# Mutating a minibinder against ribosomal protein eL30

The target is large ribosomal subunit protein eL30 from Amniota.

Target sequence: MVAAKKTKKSLESINSRLQLVMKSGKYVLGYKQTLKMIRQGKAKLVILANNCPALRKSKIEYYTMLAKTGVHHYSGNNIELGTACGKYYRVCTLAIIDPGDSDIIRSMPEQTGEK

Starting minibinder: DDDEEEMAELIEDLSAPGHPAYPMIRFFAQTLGRRDPELLRKFIRFLRRQLESKGDKLSPETVEAIRRVLDEI

Predicted complex (target, then binder):
């Protein structure tokens, strides 16, 4: 009988949903490209590593507020986020343009105190 | 350092058409203050320096926006 694991499902599945975006969707990695996609209105969801510099976080938040783009604060650092994207390099920020087969955007929790 | 370069890029964004300078500068002051008070102090110092050295190059709207935010702090 499994009853107690539902509260953590979005954290575990964020990595799996990201991998599906990498296989089936469209995305950009990196701060400058992410800003560009937000400003062009092409970003559907933005993901930030927990060690993204504060000034970069503030700038992303401003433009996503204007574009009404969702922001997810990833619980891991830029090494962990890069690994979740299937990369051998650090990823501090990324934007999802087309989730493809992934339900990552629909499964996004509300933007409240993710730590 | 890297923070100075990011702040210079922000000033360039304020020069873009259709960007209201005051809400943007205020948003940055508020969010930086919550996240990193030392970075907020650097931001304030940077804004004052912009007024002193580049005031003639900045639009009147940008200058007024910087002054308003600095007065609110």
């Amino acid at each position: 009988m499994v009853a107690a694991k539902k509260t953590k499902k979005s954290l575990e599945s964020i990595n799996s949903r990201l991998q599906l975006v990498m296989k089936s969707g469209k995305y950009v990695l990196g701060y400058k490209q992410t800003l560009k996609m937000i400003r062009q209105g092409k970003a559907k969801l933005v993901i930030l590593a927990n060690n993204c510099p504060a000034l970069r976080k503030s700038k992303i938040e401003y433009y996503t507020m204007l574009a009404k783009t969702g922001v997810h604060h990833y619980s891991g650092n830029n090494i962990e986020l890069g690994t979740a994207c299937g990369k051998y390099y650090r990823v501090c920020t990324l934007a999802i343009i087309d989730p493809g087969d992934s339900d990552i955007i629909r499964s996004m929790p509300e933007q409240t105190g993710e730590k | 350092d890297d923070d100075e370069e990011e702040m210079a890029e922000l000033i360039e964004d304020l020069s873009a058409p259709g960007h209201p300078a005051y809400p943007m500068i205020r948003f940055f002051a508020q969010t930086l203050g919550r996240r990193d008070p030392e970075l907020l102090r650097k931001f304030i110092r940077f804004l004052r320096r912009q007024l002193e050295s580049k005031g003639d190059k900045l639009s009147p709207e940008t200058v007024e926006a910087i002054r308003r935010v600095l007065d609110e702090i």

Every structure here is modelled, and every verdict on binding is a prediction drawn from those models rather than a measurement.

## The binder's first and second helices

Q: Hypothetically, would E6D/R35Y make this binder worse or better at binding the target?

A: Better, by prediction, so this mutant becomes the parent sequence. In binder helix 1, the shorter D6 keeps the salt bridge to target R56 and the contact with L55 but no longer reaches Y31. In helix 2, Y35 gives up arginine's hydrogen bond to target S58 and salt bridge to E61. It still lies against A54 and K57, and now both packs against E61 and hydrogen-bonds to it. Binder E9 also gains a salt bridge to target K59. Either mutation could be responsible.

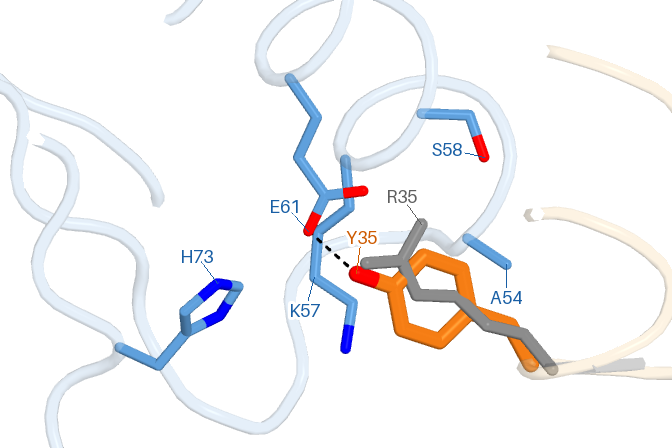
R35Y beside target A54, K57, S58 and E61, with the old side chain in gray, the new one in orange and target residues in blue. Throughout, dashed lines are the polar contacts of just the one model drawn; a bond that most other predictions lack is treated as absent in the text.

Q: Would F27V hurt how this binder sticks to the target?

A: Yes, it is predicted to hurt badly. Binder F27, in helix 2, rests against target E61, Y62 and M65, and with valine there the model cannot place the binder reliably. A short, branched side chain probably cannot span the surface that the ring covers.

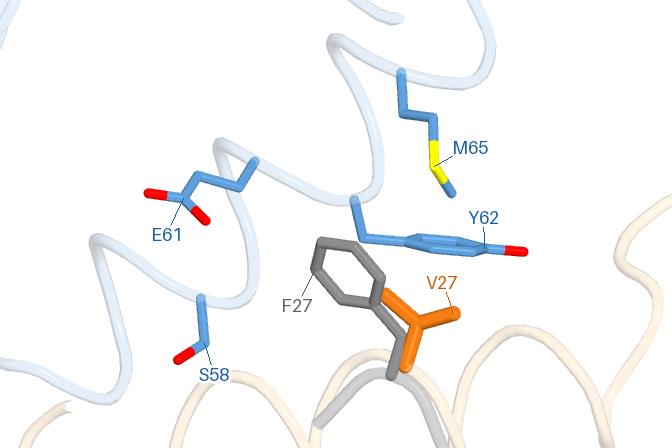
F27V with target E61, Y62 and M65.

Q: Does predicted binding rise after E9Q/L32Y?

A: No, it falls, and the binding pose becomes uncertain. Binder E9 forms salt bridges with target K32 and K59, which neutral glutamine cannot do. Binder L32, in helix 2, sits against target A54 and L55, where tyrosine may be too bulky. This mutant cannot separate the two effects.

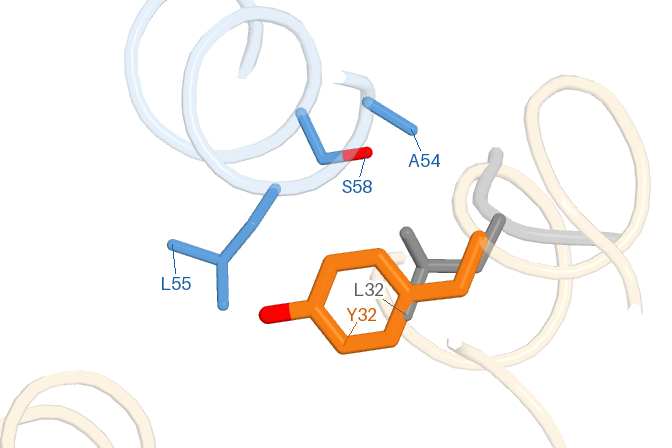
L32Y with target A54, L55 and S58.

## The face toward target K59, Y62 and Y63

Q: In which direction does M24I/F28E/Y35Q push binding?

A: Steeply downward in the prediction, with no dependable pose. All three positions are in binder helix 2: M24 touches target Y62, F28 covers L55, S58 and K59, and Y35 meets A54, K57 and E61. Two rings disappear, and a charge arrives where a hydrophobic group was packed. That could be costly, though the blame cannot be divided.

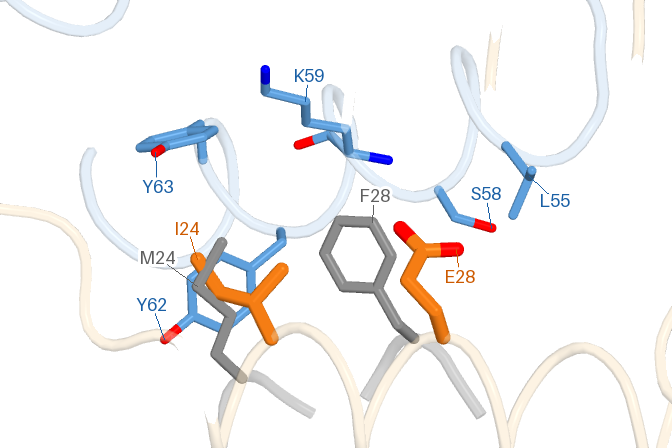
F28E and M24I with target L55, S58, K59, Y62 and Y63.

Q: Is it true that M24Y/F27V would leave binding unaffected?

A: No, predicted binding drops sharply, and the model settles on no clear pose. In the parent sequence, both binder residues lean on target Y62. F27V is already very damaging alone, so all we learn about tyrosine at 24 is that it does not make up for the missing ring.

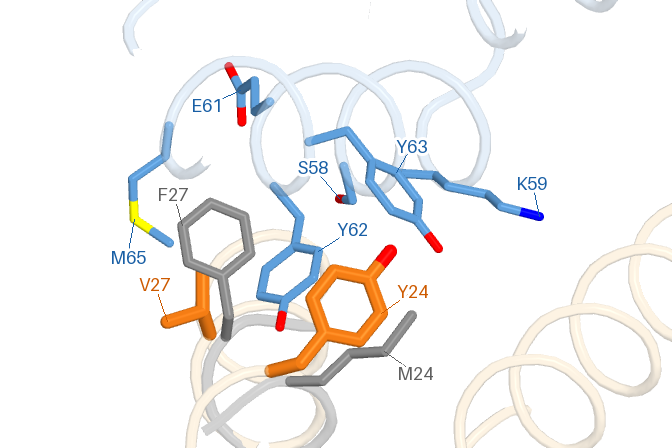
M24Y and F27V, laid onto the parent sequence's pose, with target E61, Y62, Y63 and M65.

Q: Would L10Q/D13N make this a worse binder or a better one?

A: Much worse, the model predicts, and its placement becomes unreliable. In binder helix 1, D13 forms salt bridges with target R39 and K59 and a hydrogen bond with Y63. Asparagine has a similar shape but lacks the charge. Binder L10 only grazes K59, though making it polar might disturb the binder's own packing. Either change could matter.

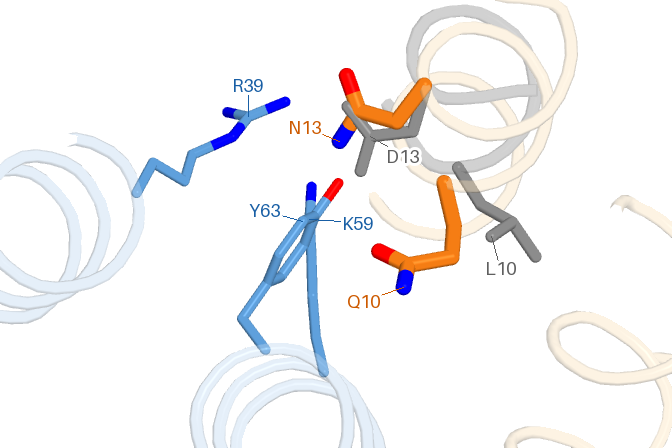
D13N and L10Q, laid onto the parent sequence's pose, with target R39, K59 and Y63.

Q: Would D13L/M24Y/Y35R weaken the hold on the target?

A: Yes, it is expected to weaken greatly, and no trustworthy pose emerges. Leucine at binder position 13 cannot pair with target R39 or K59, tyrosine at 24 adds bulk beside target Y62, and 35 reverts to the starting arginine. The lost acid is a plausible cause, but it is not isolated here.

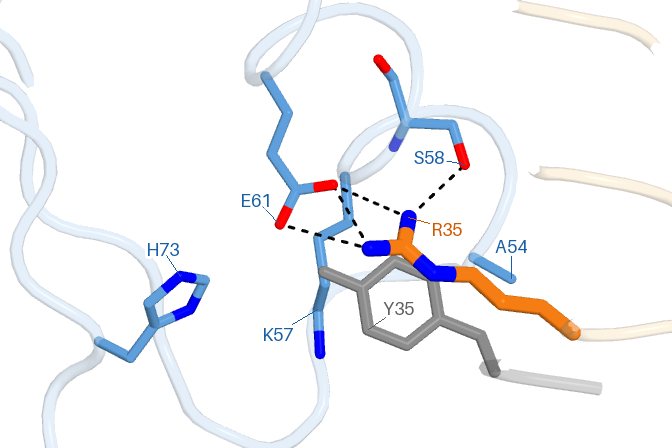
Y35R with target A54, K57, S58 and E61.

## The middle of binder helix 2

Q: Does modelled binding rise after F28L?

A: Yes, it rises greatly, and this mutant is the new parent sequence. Leucine keeps phenylalanine's packing against target S58 and K59 but lets go of L55. Binder H19 now touches target Y62, while the E9 salt bridge to target K59 and the D13 hydrogen bond to target Y63 disappear. These contacts do not explain so large a gain. Perhaps a smaller hydrophobic side chain lets the helix seat more comfortably.

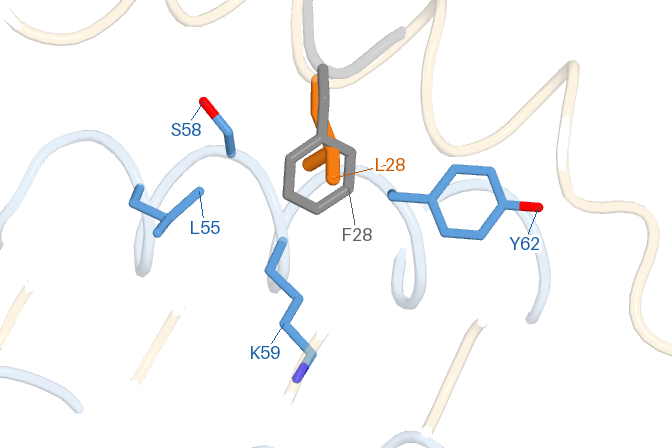
F28L with target L55, S58, K59 and Y62.

Q: Which way does L32Q move binding?

A: Downward, according to the model. Glutamine still touches target L55 but loses A54. Binder H19, Y35 and L39 also lose packing against target Y62, E61 and L55 respectively, although E9 regains its salt bridge to target K59. A polar amide seems a poor match for the nonpolar patch at A54 and L55.

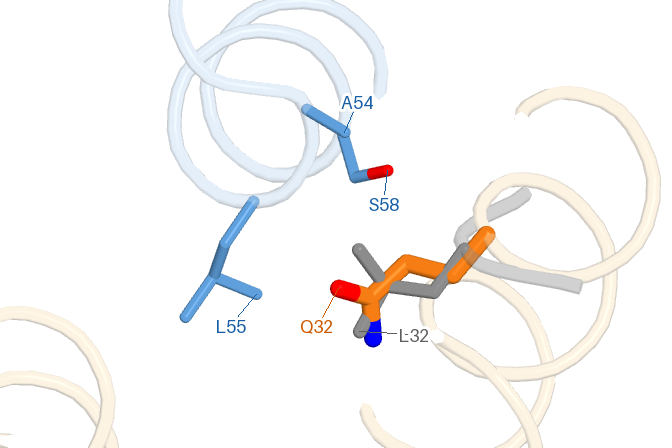
L32Q with target A54, L55 and S58.

Q: Would L28N leave binding as it is?

A: No, a large drop is predicted. Asparagine replaces leucine's packing with hydrogen bonds to target S58 and the backbone of K59. Binder D13 recovers its hydrogen bond to target Y63, but T31 loses its own to S58, and H19 leaves target Y62. Polar groups must shed water to enter an interface, and the new bonds probably repay neither that cost nor the lost hydrophobic contact.

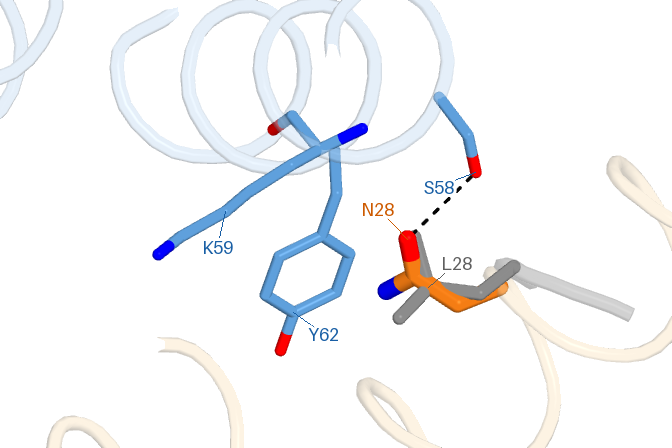
L28N with target S58, K59 and Y62.

## Around target R39, Y62 and Y63

Q: Hypothetically, is binding worse or better with D13E?

A: It is predicted to be better, and the parent sequence takes on this mutation. Glutamate preserves the salt bridges to target R39 and K59 while adding a hydrogen bond and packing with Y63. Binder H19 loses touch with target Y62. The extra methylene likely lets the same charge reach its partners while the side chain lies against the Y63 ring.

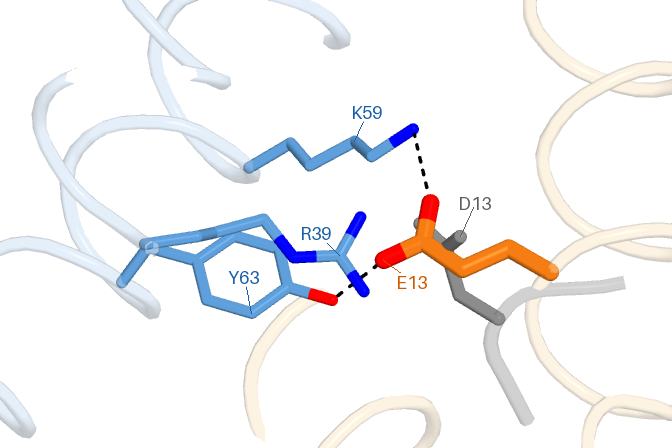
D13E with target R39, K59 and Y63.

Q: Would F27A hurt the binder's grip?

A: Yes, the predicted loss is large. Where phenylalanine covers target E61, Y62 and M65, alanine just brushes Y62. Binder T31 gains packing against target S58, and E13 stops packing against target Y63. Together with F27V, this suggests that the site needs a large side chain to fill it.

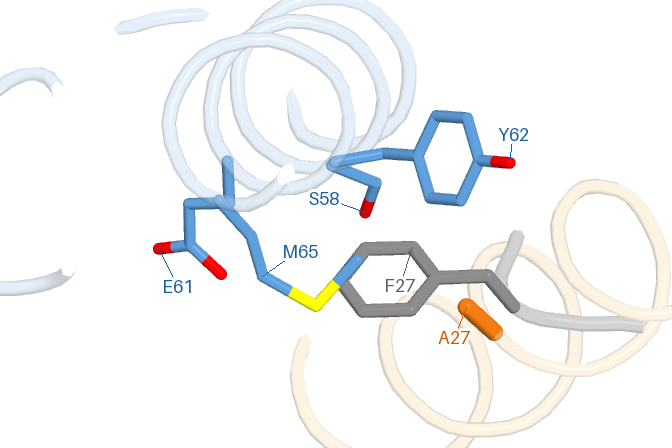
F27A with target E61, Y62 and M65.

Q: Does computed binding go up with E9S/E13K?

A: No, it falls a long way. Serine at binder position 9 loses the salt bridge to target K32. Lysine at 13 gives up the links to target R39, K59 and Y63 and puts a positive charge near R39. Binder D6 also packs less against target R56. Lost attraction and new repulsion probably both contribute, in unknown shares.

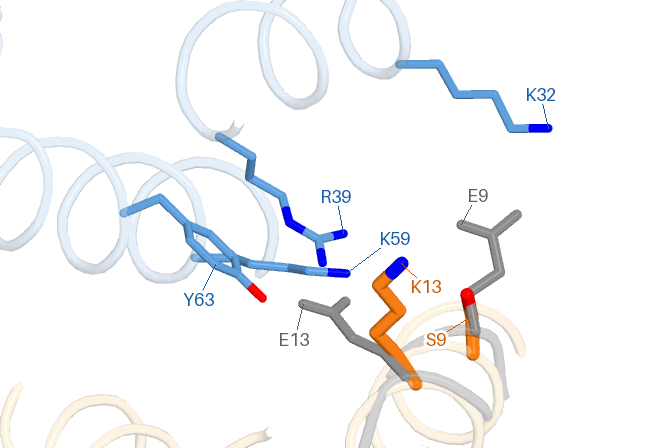
E13K and E9S with target K32, R39, K59 and Y63.

## The rim of the interface and the patch at target L55

Q: In which direction does D2E push binding?

A: Nowhere; the prediction stays put, and the parent sequence is kept. At the start of binder helix 1, neither acid makes a lasting contact with the target, so the added length has little to act on.

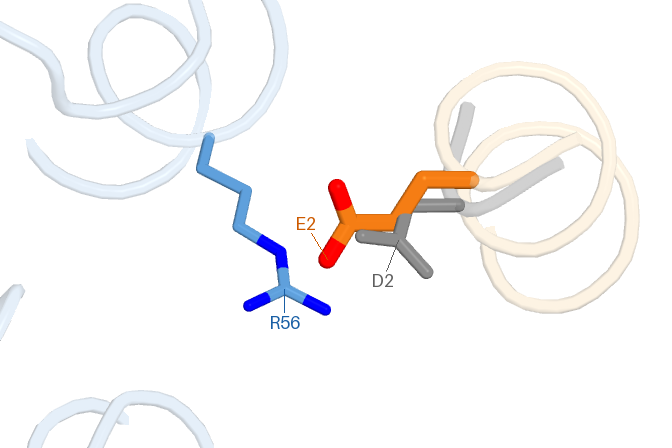
D2E with target R56.

Q: Is it true that L32I would leave binding unaffected?

A: Yes, it is predicted to be essentially unaffected, and the mutation is not adopted here. Isoleucine keeps contact with target L55, loses A54 and makes a backbone hydrogen bond to S58, against which binder T31 now packs. Glutamine also loses A54 yet fares worse, so staying hydrophobic seems to matter more than that particular contact.

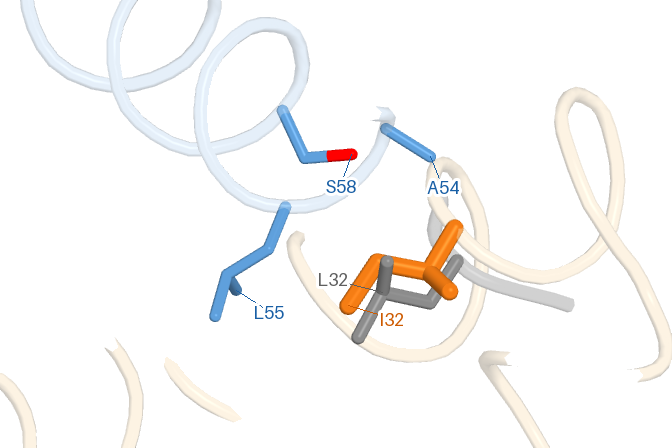
L32I with target A54, L55 and S58.

Q: Would E13L/P20I/M24I make binding worse or better?

A: Far worse, as modelled. Binder L13 loses glutamate's hold on target R39, K59 and Y63. In the binder's loop, I20 lacks even proline's light touch on target Y62, while I24 keeps Y62 but loses methionine's reach to K59 and Y63. Helix 1 changes partners too: binder E5 pairs with target R56, and E9 leaves target K32 for Y31. The damage fits the other mutants lacking an acid at 13, though each carries additional mutations.

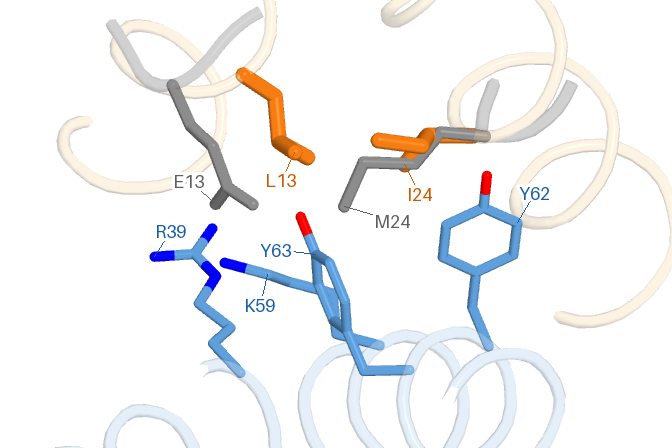
M24I and E13L with target R39, K59, Y62 and Y63.

Q: Would A16E hurt how the binder sticks?

A: No, the model expects no real effect, and the parent sequence stands. Alanine in this binder loop has no stable target contact, whereas glutamate forms a salt bridge with target R39. That may add little because it lies at the rim, where water competes, and because binder E13 already pairs with R39.

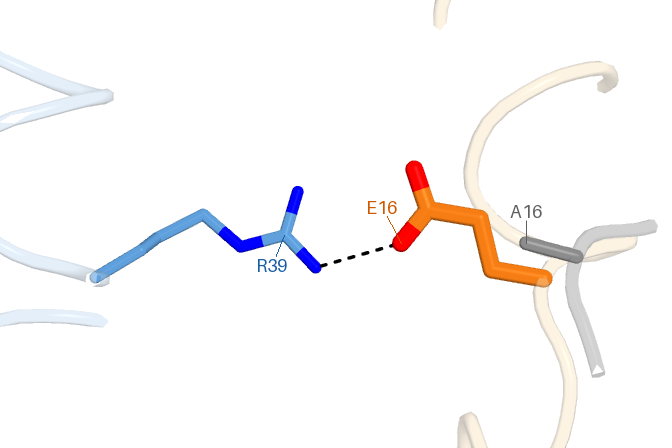
A16E with target R39.

Q: Does predicted binding rise after Y35K?

A: No, it stays flat, so tyrosine remains. Lysine keeps the packing against target K57, adds A54, and replaces tyrosine's hydrogen bond and packing at E61 with a salt bridge. Both residues offer a nonpolar stretch with a polar tip, which may be why they serve about equally.

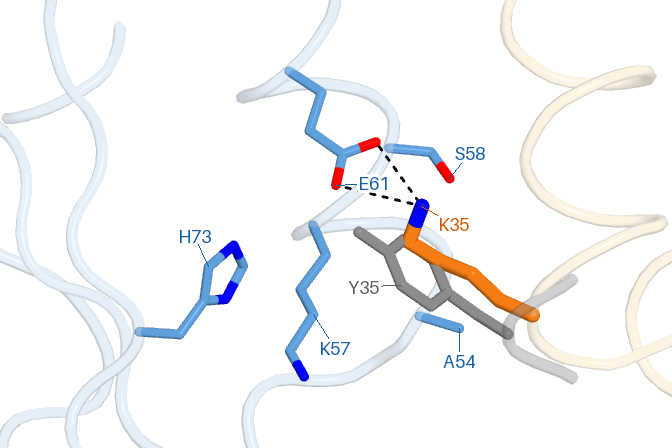
Y35K with target A54, K57 and E61.

Q: Which way does D3F/L32I/L39V push binding?

A: Upward in the prediction, and all three mutations are carried forward. In binder helix 1, F3 packs against target L55, which aspartate hardly touches. I32 contacts target A54, L55 and S58, with a backbone hydrogen bond to S58. In helix 3, the smaller V39 keeps target A54 but releases L55, which binder F43 now reaches. L32I alone is neutral, so the gain presumably involves the other mutations or the combination, perhaps through better hydrophobic cover of L55.

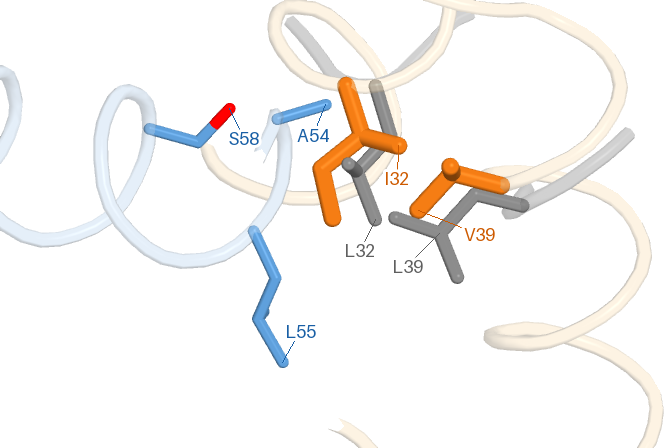
L32I and L39V with target A54, L55 and S58.

## The complete interface

That last mutant is the best design overall. It carries D3F/E6D/D13E/F28L/L32I/R35Y/L39V, has a confidently modelled interface and is predicted to bind far better than the starting minibinder.

Final sequence: DDFEEDMAELIEELSAPGHPAYPMIRFLAQTIGRYDPEVLRKFIRFLRRQLESKGDKLSPETVEAIRRVLDEI

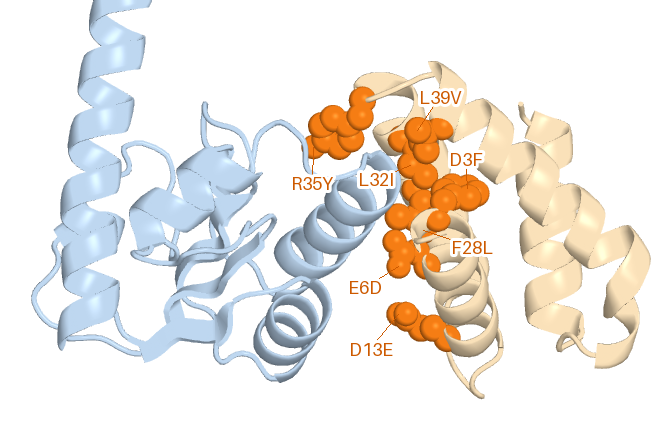
The whole final complex, with the target in pale blue, the binder in pale orange and the side chains that differ from the start as orange spheres.

## What eL30 wants from a binder

The predictions favor a hydrophobic face on binder helix 2, laid along the target helix from A54 to M65. Position 27 needs a large side chain such as phenylalanine against target E61, Y62 and M65. Position 28, over target S58 and K59, does much better with leucine than with phenylalanine or asparagine. Position 32 accepts leucine or isoleucine beside target L55, a residue that binder F3, M7 and F43 also cover in the final model. Methionine at 24 reaches target K59, Y62 and Y63, though its replacements are never tested alone. Position 35 takes tyrosine or lysine toward target E61.

On binder helix 1, the predictions favor acids facing the target's basic residues. Glutamate outdoes aspartate at 13, where it meets target R39, K59 and Y63, while binder D6 and E9 pair with target R56 and K32.

The models argue against shrinking binder residue 27, putting polar amides at 28 or 32 and, on evidence from combined mutations only, removing or reversing the charge at 13. An extra hydrogen bond or a salt bridge at the rim does not by itself bring a predicted gain.